# Fitting an antibody to a bacterial ABM domain-containing protein

How do you grip a surface rich in charged and polar groups, with few hydrophobic footholds? This site on a bacterial ABM domain-containing protein asks a binder to replace the hydrogen bonds of the water it displaces. Every structure and outcome here is computed; nothing is measured.

Target: MTTLFVRHEVSDYTSWRKIYDAFHQVQKANGVTAEAVYRATDNPNDITVTHEFATLEAAQAFSKLEELKAAMSKGGVLGTPTVWFANKT

Starting antibody Fv: VH: QVQLVQSGAEVKKPGSSVKVSCKASGYSFTTGNISWVRQAPGQGLEYLGIIGLRSGATNYNEKFKGRVTITADKSTSTAYMELSSLRSEDTAVYYCARDYYDGGNKDSPFEVWGQGTMVTVSS VL: DVVMTQSPLSLPVTLGQPASISCRSSQSLDDDDEYGTLYWFQQRPGQSPRRLIYENSKRDSGVPDRFSGSGSGTDFTLKISRVEAEDVGVYYCMQSFEFPRTFGQGTKLEIK

Folding the sequences together gives this model.
Amino acid sequence: MTTLFVRHEVSDYTSWRKIYDAFHQVQKANGVTAEAVYRATDNPNDITVTHEFATLEAAQAFSKLEELKAAMSKGGVLGTPTVWFANKT
Amino acid sequence: QVQLVQSGAEVKKPGSSVKVSCKASGYSFTTGNISWVRQAPGQGLEYLGIIGLRSGATNYNEKFKGRVTITADKSTSTAYMELSSLRSEDTAVYYCARDYYDGGNKDSPFEVWGQGTMVTVSS
Amino acid sequence: DVVMTQSPLSLPVTLGQPASISCRSSQSLDDDDEYGTLYWFQQRPGQSPRRLIYENSKRDSGVPDRFSGSGSGTDFTLKISRVEAEDVGVYYCMQSFEFPRTFGQGTKLEIK
């Protein structure tokens, strides 16, 4: 089981969260089995998202979706997200 | 309290660039975003872009992309907006503004504004 | 971009009388409702803008209770129940629903 971590600042959390929530059907269609959203305690616009997948290959494929890039731009994501993968123990 | 203090008025020729500063005090500089907004004489407000102070990452209104650059210097608690290839239509008061957070999870858009910086573009 | 349209653009008012400013968005700003994304700002002559109303209808600290905001979807209203001399200025609505944040054209309130 592989977790994709994505961290980025956003211009407006409420706007970003609306776009993020609208993306749930695309997440399910691409193998996301669980997700969570975290806001940094000292900067609530600093967002970390987790997506769980059955395999690393599924997580890597999802991280490269053009629909995901479009959603991030629409959601006001600042700059290039920091992305990494880890296995849940 | 939280304050944003901007640099003084500027007079520029067409084709040049201007860089306006916005110094923050009364809060941690890294706890939010700084946005830039302008107002041409007798006109309304227009959003230019934003910088995330944690990472330095930016986003720009497409109208100004390619001409506007927003930066920050954490050591001096100062954000900057640079506008290049100036035209007479860029004559405006330029404001910095930020969202303010008191520990809650909700957004607080443009709670604090700088005093404005007049930029005049004339030949 | 979401286009915000204010009316009227000029609003002469007699002291002590009510005033009402309309703001319409080119798309719905509804988002299931926990938080509004429509804001109102006042700009007095020669000053920076000041936020009056956040999240559609909530007054900022220090804003007199004669100011009220209402609305949802595409239609929003700022009301002043009794206009005072200090209320002279330009009023802007702004959406924070989608990037970039966009403003209405402004409504200039004057005492006649």

H: and L: mark the binder's heavy and light chains, each numbered sequentially; target residues have no prefix. Each round changes the template, the best design so far.

## Round 1: H:F110L

The starting template has no reliable placement on the target, so its residues' contacts are unknown. What is the expected effect of H:F110L, in CDR-H3?

Result: It is expected to diminish binding. Trading the ring for leucine leaves the placement uncertain, and the template stays.

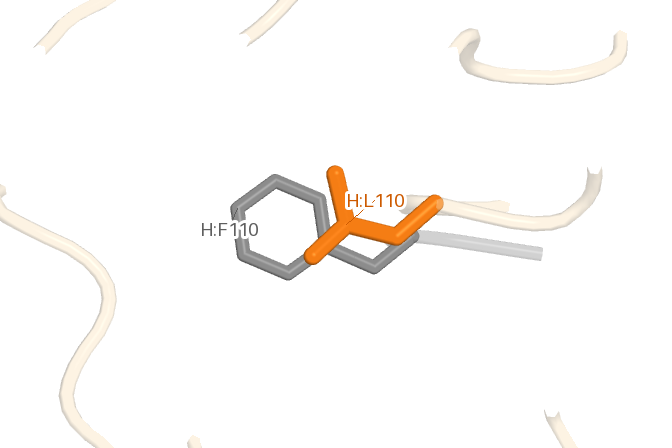
H:F110L, with no target residue near enough to draw; close-ups show old side chains gray, new ones orange and target residues blue. The close-ups each come from a single predicted structure, whose polar contacts are dashed; the discussion ignores those that don't recur across predictions.

## Round 2: H:G32S/H:N33K/H:D107M

Does this set, adding serine and lysine to CDR-H1 and replacing a CDR-H3 acid, leave affinity intact?

Result: Yes, predicted affinity is about the same. H:K33 forms a salt bridge with E9 and touches S11 and L78, H:M107 meets S11 and D12, and H:S32 has no lasting partner. These plausible contacts bring no clear gain, so the set is dropped.

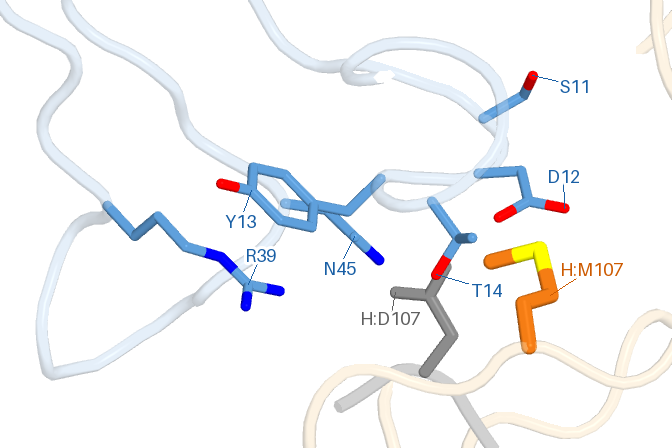
H:D107M with S11, D12, Y13, T14, R39 and N45.

## Round 3: L:F99E

Would exchanging this CDR-L3 ring for an acid make the binder better?

Result: Probably not; the prediction looks worse. No dependable contacts explain why, and the template stays.

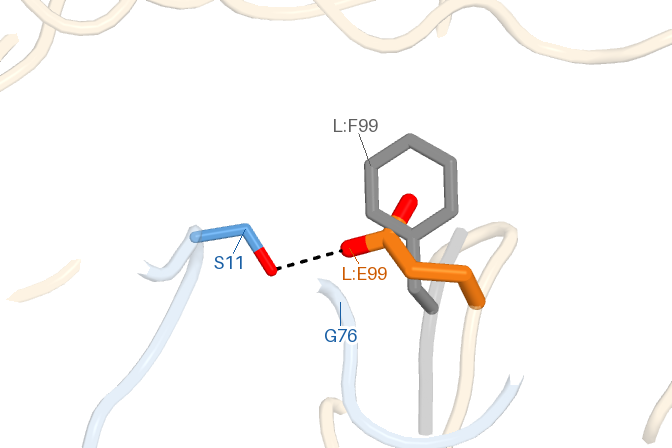
L:F99E with S11 and G76.

## Round 4: H:I51L/H:L53F

Do these hydrophobic swaps in CDR-H2 improve complementarity?

Result: No, modelled binding is essentially unchanged. Neither new residue consistently reaches the target, which may be why. Neither is kept.

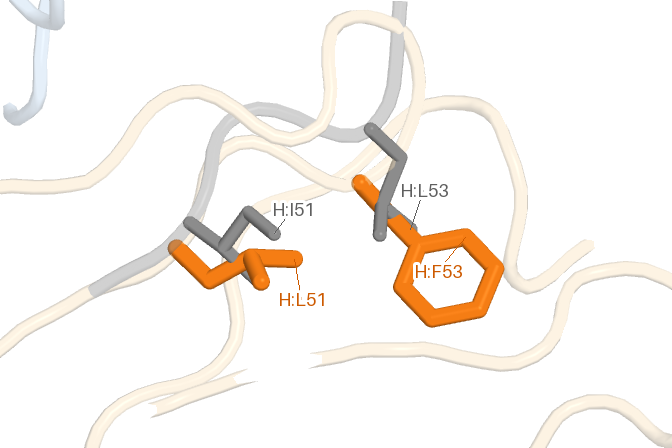
H:I51L/H:L53F, with no target residue near enough to draw.

## Round 5: H:Y101R/H:G104S/L:D31R

CDR-H3 and CDR-L1 each gain an arginine, and a flexible glycine becomes serine. Is the binder weaker?

Result: Yes, it is predicted to be weaker and is discarded. Its placement remains unresolved, and no single change can be blamed.

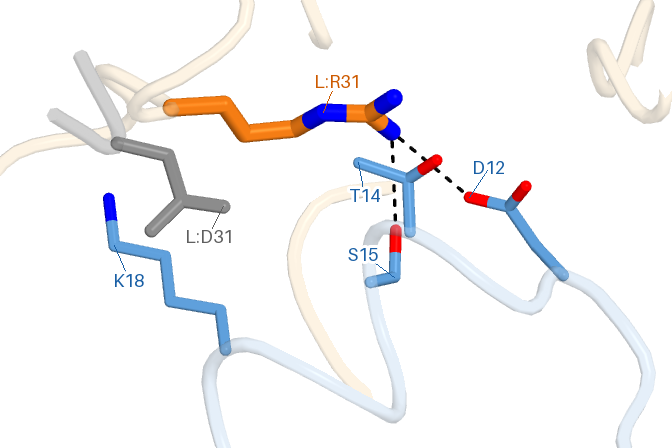
L:D31R with D12, T14, S15 and K18.

## Round 6: L:D31W/L:S96N

Do a bulky ring in CDR-L1 and an amide in CDR-L3 make a better binder?

Result: No, a worse one in the model, with no trustworthy contacts to interpret. The template stays.

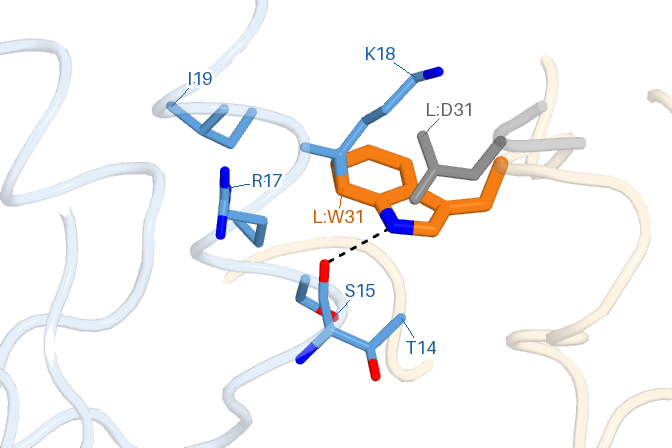
L:D31W with T14, S15, R17, K18 and I19.

## Round 7: H:G56R/L:D31E

What should we expect from an arginine in CDR-H2 and a longer acid in CDR-L1?

Result: No appreciable effect on binding is expected, perhaps because neither holds a target contact. Both are set aside.

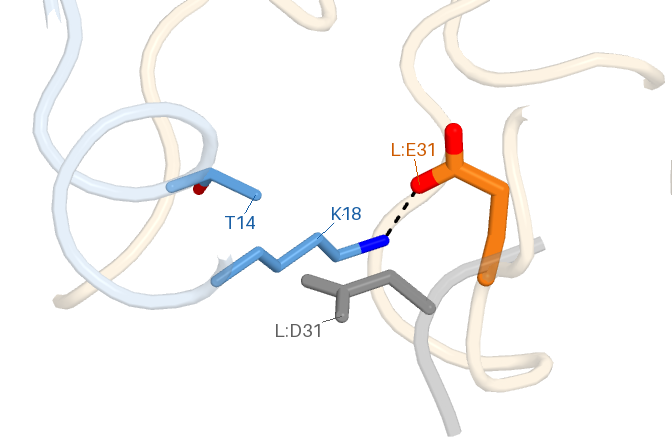
L:D31E with T14 and K18.

## Round 8: H:I50Y

Does affinity survive replacing this CDR-H2 isoleucine with a larger tyrosine?

Result: No, predicted affinity drops. The complex is too uncertain to supply a reason, and isoleucine stays.

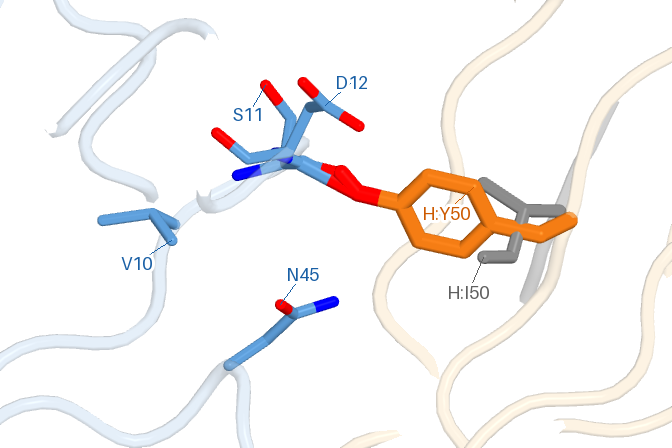
H:I50Y with V10, S11, D12 and N45, the old binder overlaid on the new pose.

## Round 9: H:T31N/H:R54Y/H:K106E

These changes span all three heavy-chain loops and make the binder more negative. Would they make it better?

Result: Probably not; computed binding looks worse. No settled orientation emerges to explain it, and all are dropped.

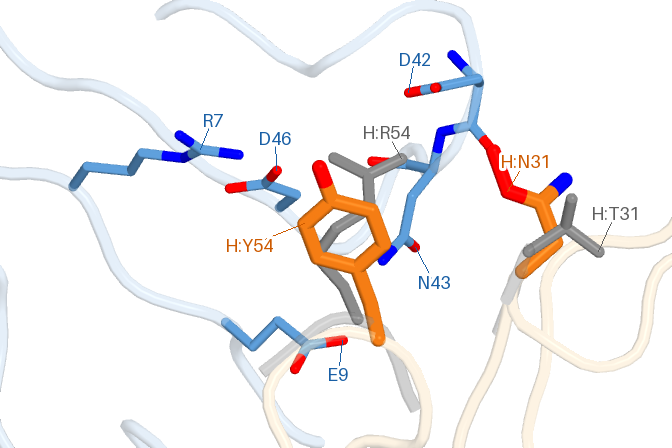
H:T31N/H:R54Y with R7, E9, D42, N43 and D46.

## Round 10: L:E98S

Does trading this CDR-L3 acid for a small hydroxyl side chain improve the fit?

Result: No, predicted binding worsens. With the placement still uncertain, the cause is unclear. Glutamate stays.

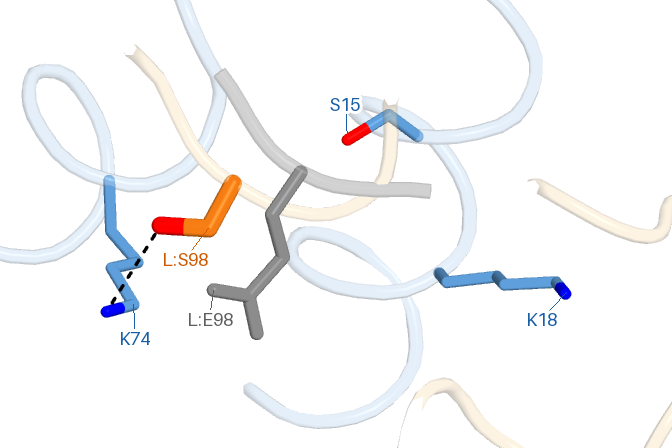
L:E98S with S15, K18 and K74.

## Round 11: H:S108N/H:F110L

The leucine from round 1 now comes with a nearby asparagine in CDR-H3. Is this binder weaker?

Result: Not weaker; it is predicted to be stronger, and becomes the template. Neither residue steadily touches the target, suggesting an indirect effect through loop shape. Since H:F110L alone fares worse, H:S108N appears to matter, though it may need the leucine.

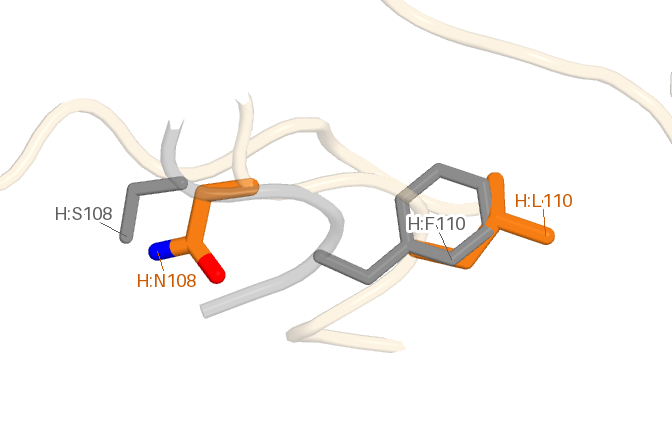
H:S108N/H:F110L, with no target residue near enough to draw.

## Round 12: H:G52A

In the template, H:G52 of CDR-H2 just grazes E9 and L78. Does alanine make a better binder?

Result: Yes, the model says it does, and the change is kept. Alanine grazes the same residues, while a hydrogen bond from the H:S55 backbone to E9 and the L:E98 salt bridge with K74 disappear. Contacts do not explain the gain; alanine may instead steady the loop by restricting its backbone.

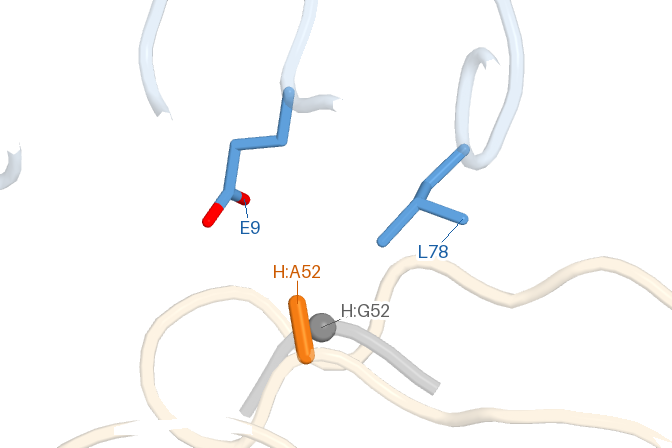
H:G52A with E9 and L78.

## Round 13: H:T31V/H:P109I/L:F99E

H:T31 has no regular partner, H:P109 brushes D12, and L:F99 rests against G76 while hydrogen-bonding to K74, backbone to backbone. What is the expected effect of changing all three?

Result: It is expected to enhance binding, and this becomes the template. H:V31 still lacks a partner, H:I109 sits against D12, and L:E99 keeps the backbone bond while now resting against K74.

Elsewhere, H:N59 gains a hydrogen bond to the S73 backbone, H:Y100 meets N45, and H:Y101 meets D12. H:R54 loses its salt bridge with D42, and H:D107 leaves the like-charged D12. Closer packing and less repulsion around D12 may explain the gain, but no change is isolated. L:F99E alone fares worse in round 3, so context may matter, or its companions may outweigh a cost.

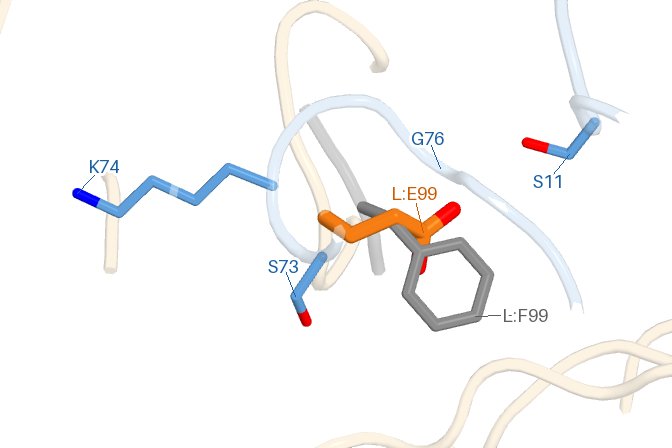
L:F99E with S11, S73, K74 and G76.

## Round 14: H:I50S/H:T58E/L:E98D

H:I50 lightly touches S11 and L78, H:T58 shares a backbone hydrogen bond with G79, and L:E98 lies against K74. Do these changes leave affinity intact?

Result: No, predicted affinity drops sharply, and the binder loses its defined placement. Smaller side chains at H:50 and L:98 may remove support, or the new acid may disturb the G79 pairing. The template stays.

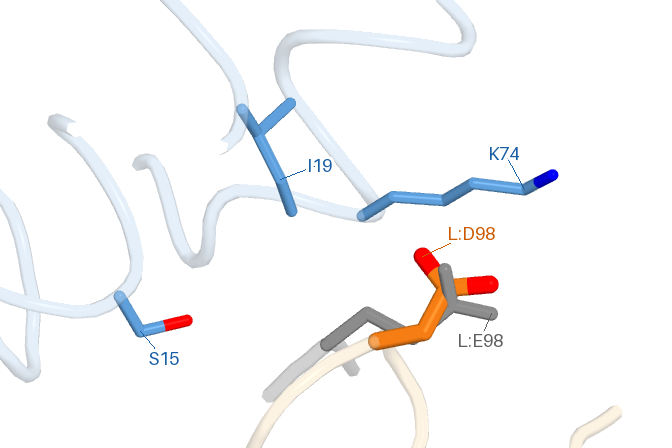
L:E98D with S15, I19 and K74, the variant overlaid on the template's pose.

## Round 15: H:N33L/L:Y35F/L:R101P

H:N33 hydrogen-bonds to the S11 backbone. L:Y35 leans on T14 and bonds through its backbone to K18, while L:R101 skims S11 and D12. Would less polar replacements make the binder better?

Result: Probably not; the prediction looks far worse, with no reliable placement, and the set is rejected. Leucine cannot make asparagine's side-chain hydrogen bond, and proline may distort CDR-L3, but the effects cannot be separated.

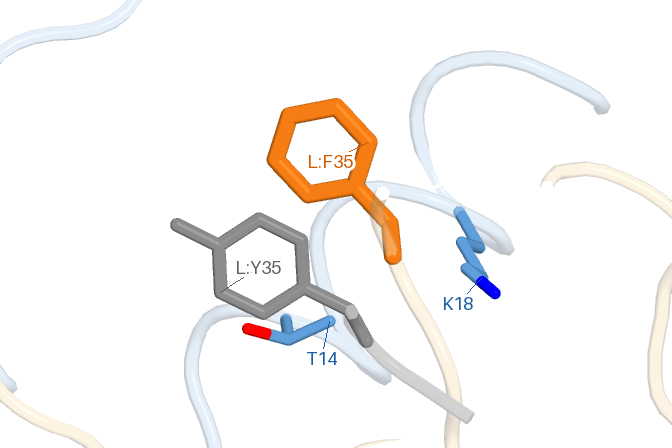
L:Y35F with T14 and K18.

## Round 16: H:D102T/L:Y35G/L:R101E

H:D102 contacts P44 and bonds through its backbone to R39. L:Y35 still meets T14 and K18, and L:R101 borders S11 and D12. Do these changes improve complementarity?

Result: No, modelled binding worsens greatly and the placement becomes uncertain. Losing the ring against T14 or putting an acid near D12 could contribute, as could the threonine. The template stays.

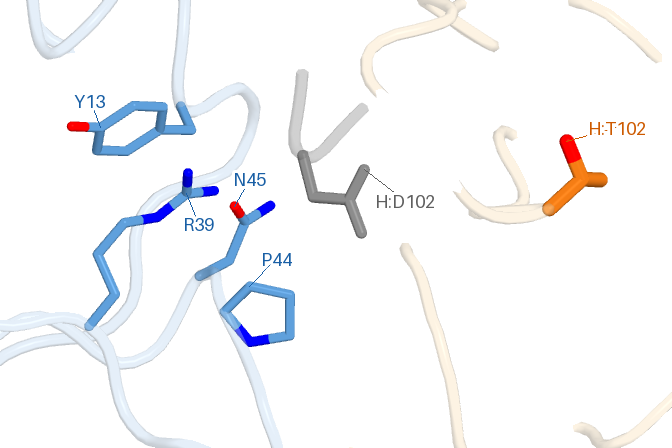
H:D102T with Y13, R39, P44 and N45, the variant overlaid on the template's pose.

## Round 17: H:N33T

H:N33 hydrogen-bonds to the S11 backbone. Does threonine, also polar, make a weaker binder?

Result: Yes, a far weaker one is predicted, with no dependable placement, so asparagine stays. Shorter, branched threonine probably cannot reproduce that bond. This fits round 15; the tolerated lysine of round 2 comes with other changes, on a template with no established bond to lose.

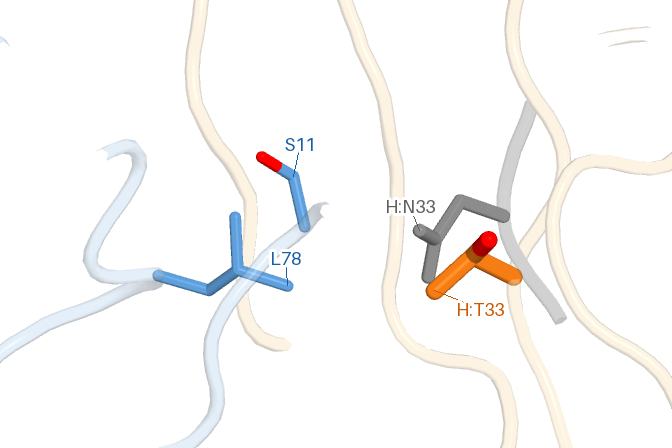
H:N33T with S11 and L78.

## What this target wants

The best design comes from round 13 and carries H:T31V/H:G52A/H:S108N/H:P109I/H:F110L/L:F99E. It is predicted to bind far better than the start, with moderate confidence in its interface.

Final design: VH: QVQLVQSGAEVKKPGSSVKVSCKASGYSFTVGNISWVRQAPGQGLEYLGIIALRSGATNYNEKFKGRVTITADKSTSTAYMELSSLRSEDTAVYYCARDYYDGGNKDNILEVWGQGTMVTVSS VL: DVVMTQSPLSLPVTLGQPASISCRSSQSLDDDDEYGTLYWFQQRPGQSPRRLIYENSKRDSGVPDRFSGSGSGTDFTLKISRVEAEDVGVYYCMQSFEEPRTFGQGTKLEIK

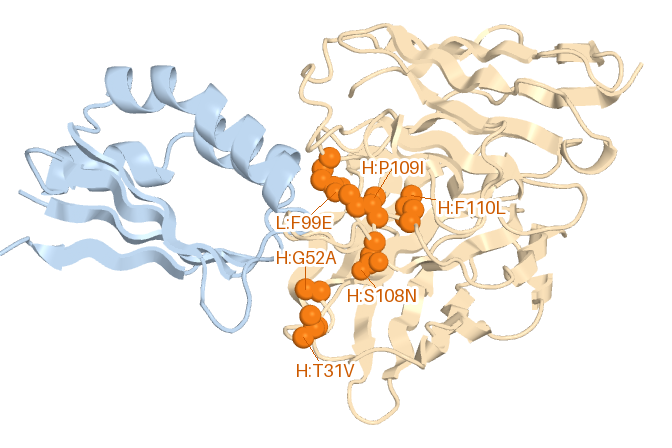
The final complex, with the target pale blue, the binder pale orange and side chains that differ from the start as orange spheres.

The predictions favor hydrogen bonds, many involving backbone, supported by packing. The clearest side-chain preference is asparagine at H:33, facing S11. In CDR-H2, polar H:S55 bonds to E9 and H:N59 to the S73 and V77 backbones, while H:T58 pairs with G79 and small H:A57 meets L78. Alanine is favored over glycine at H:52.

Aromatic and hydrophobic side chains supply much of the packing: H:Y100 against N45, H:Y101 against D12 and T14, H:I109 against D12, L:Y35 against T14, and L:F97 against K18. The long acids L:E98 and L:E99 lie beside K74. The CDR-H3 backbone bonds to Y13, R39 and N45, and that of CDR-L3 to S15. Most of these roles are not tested individually.

The predictions disfavor threonine at H:33 and, less certainly because the changes come in groups, shrinking H:I50, L:Y35 or L:E98, or placing acids near D12.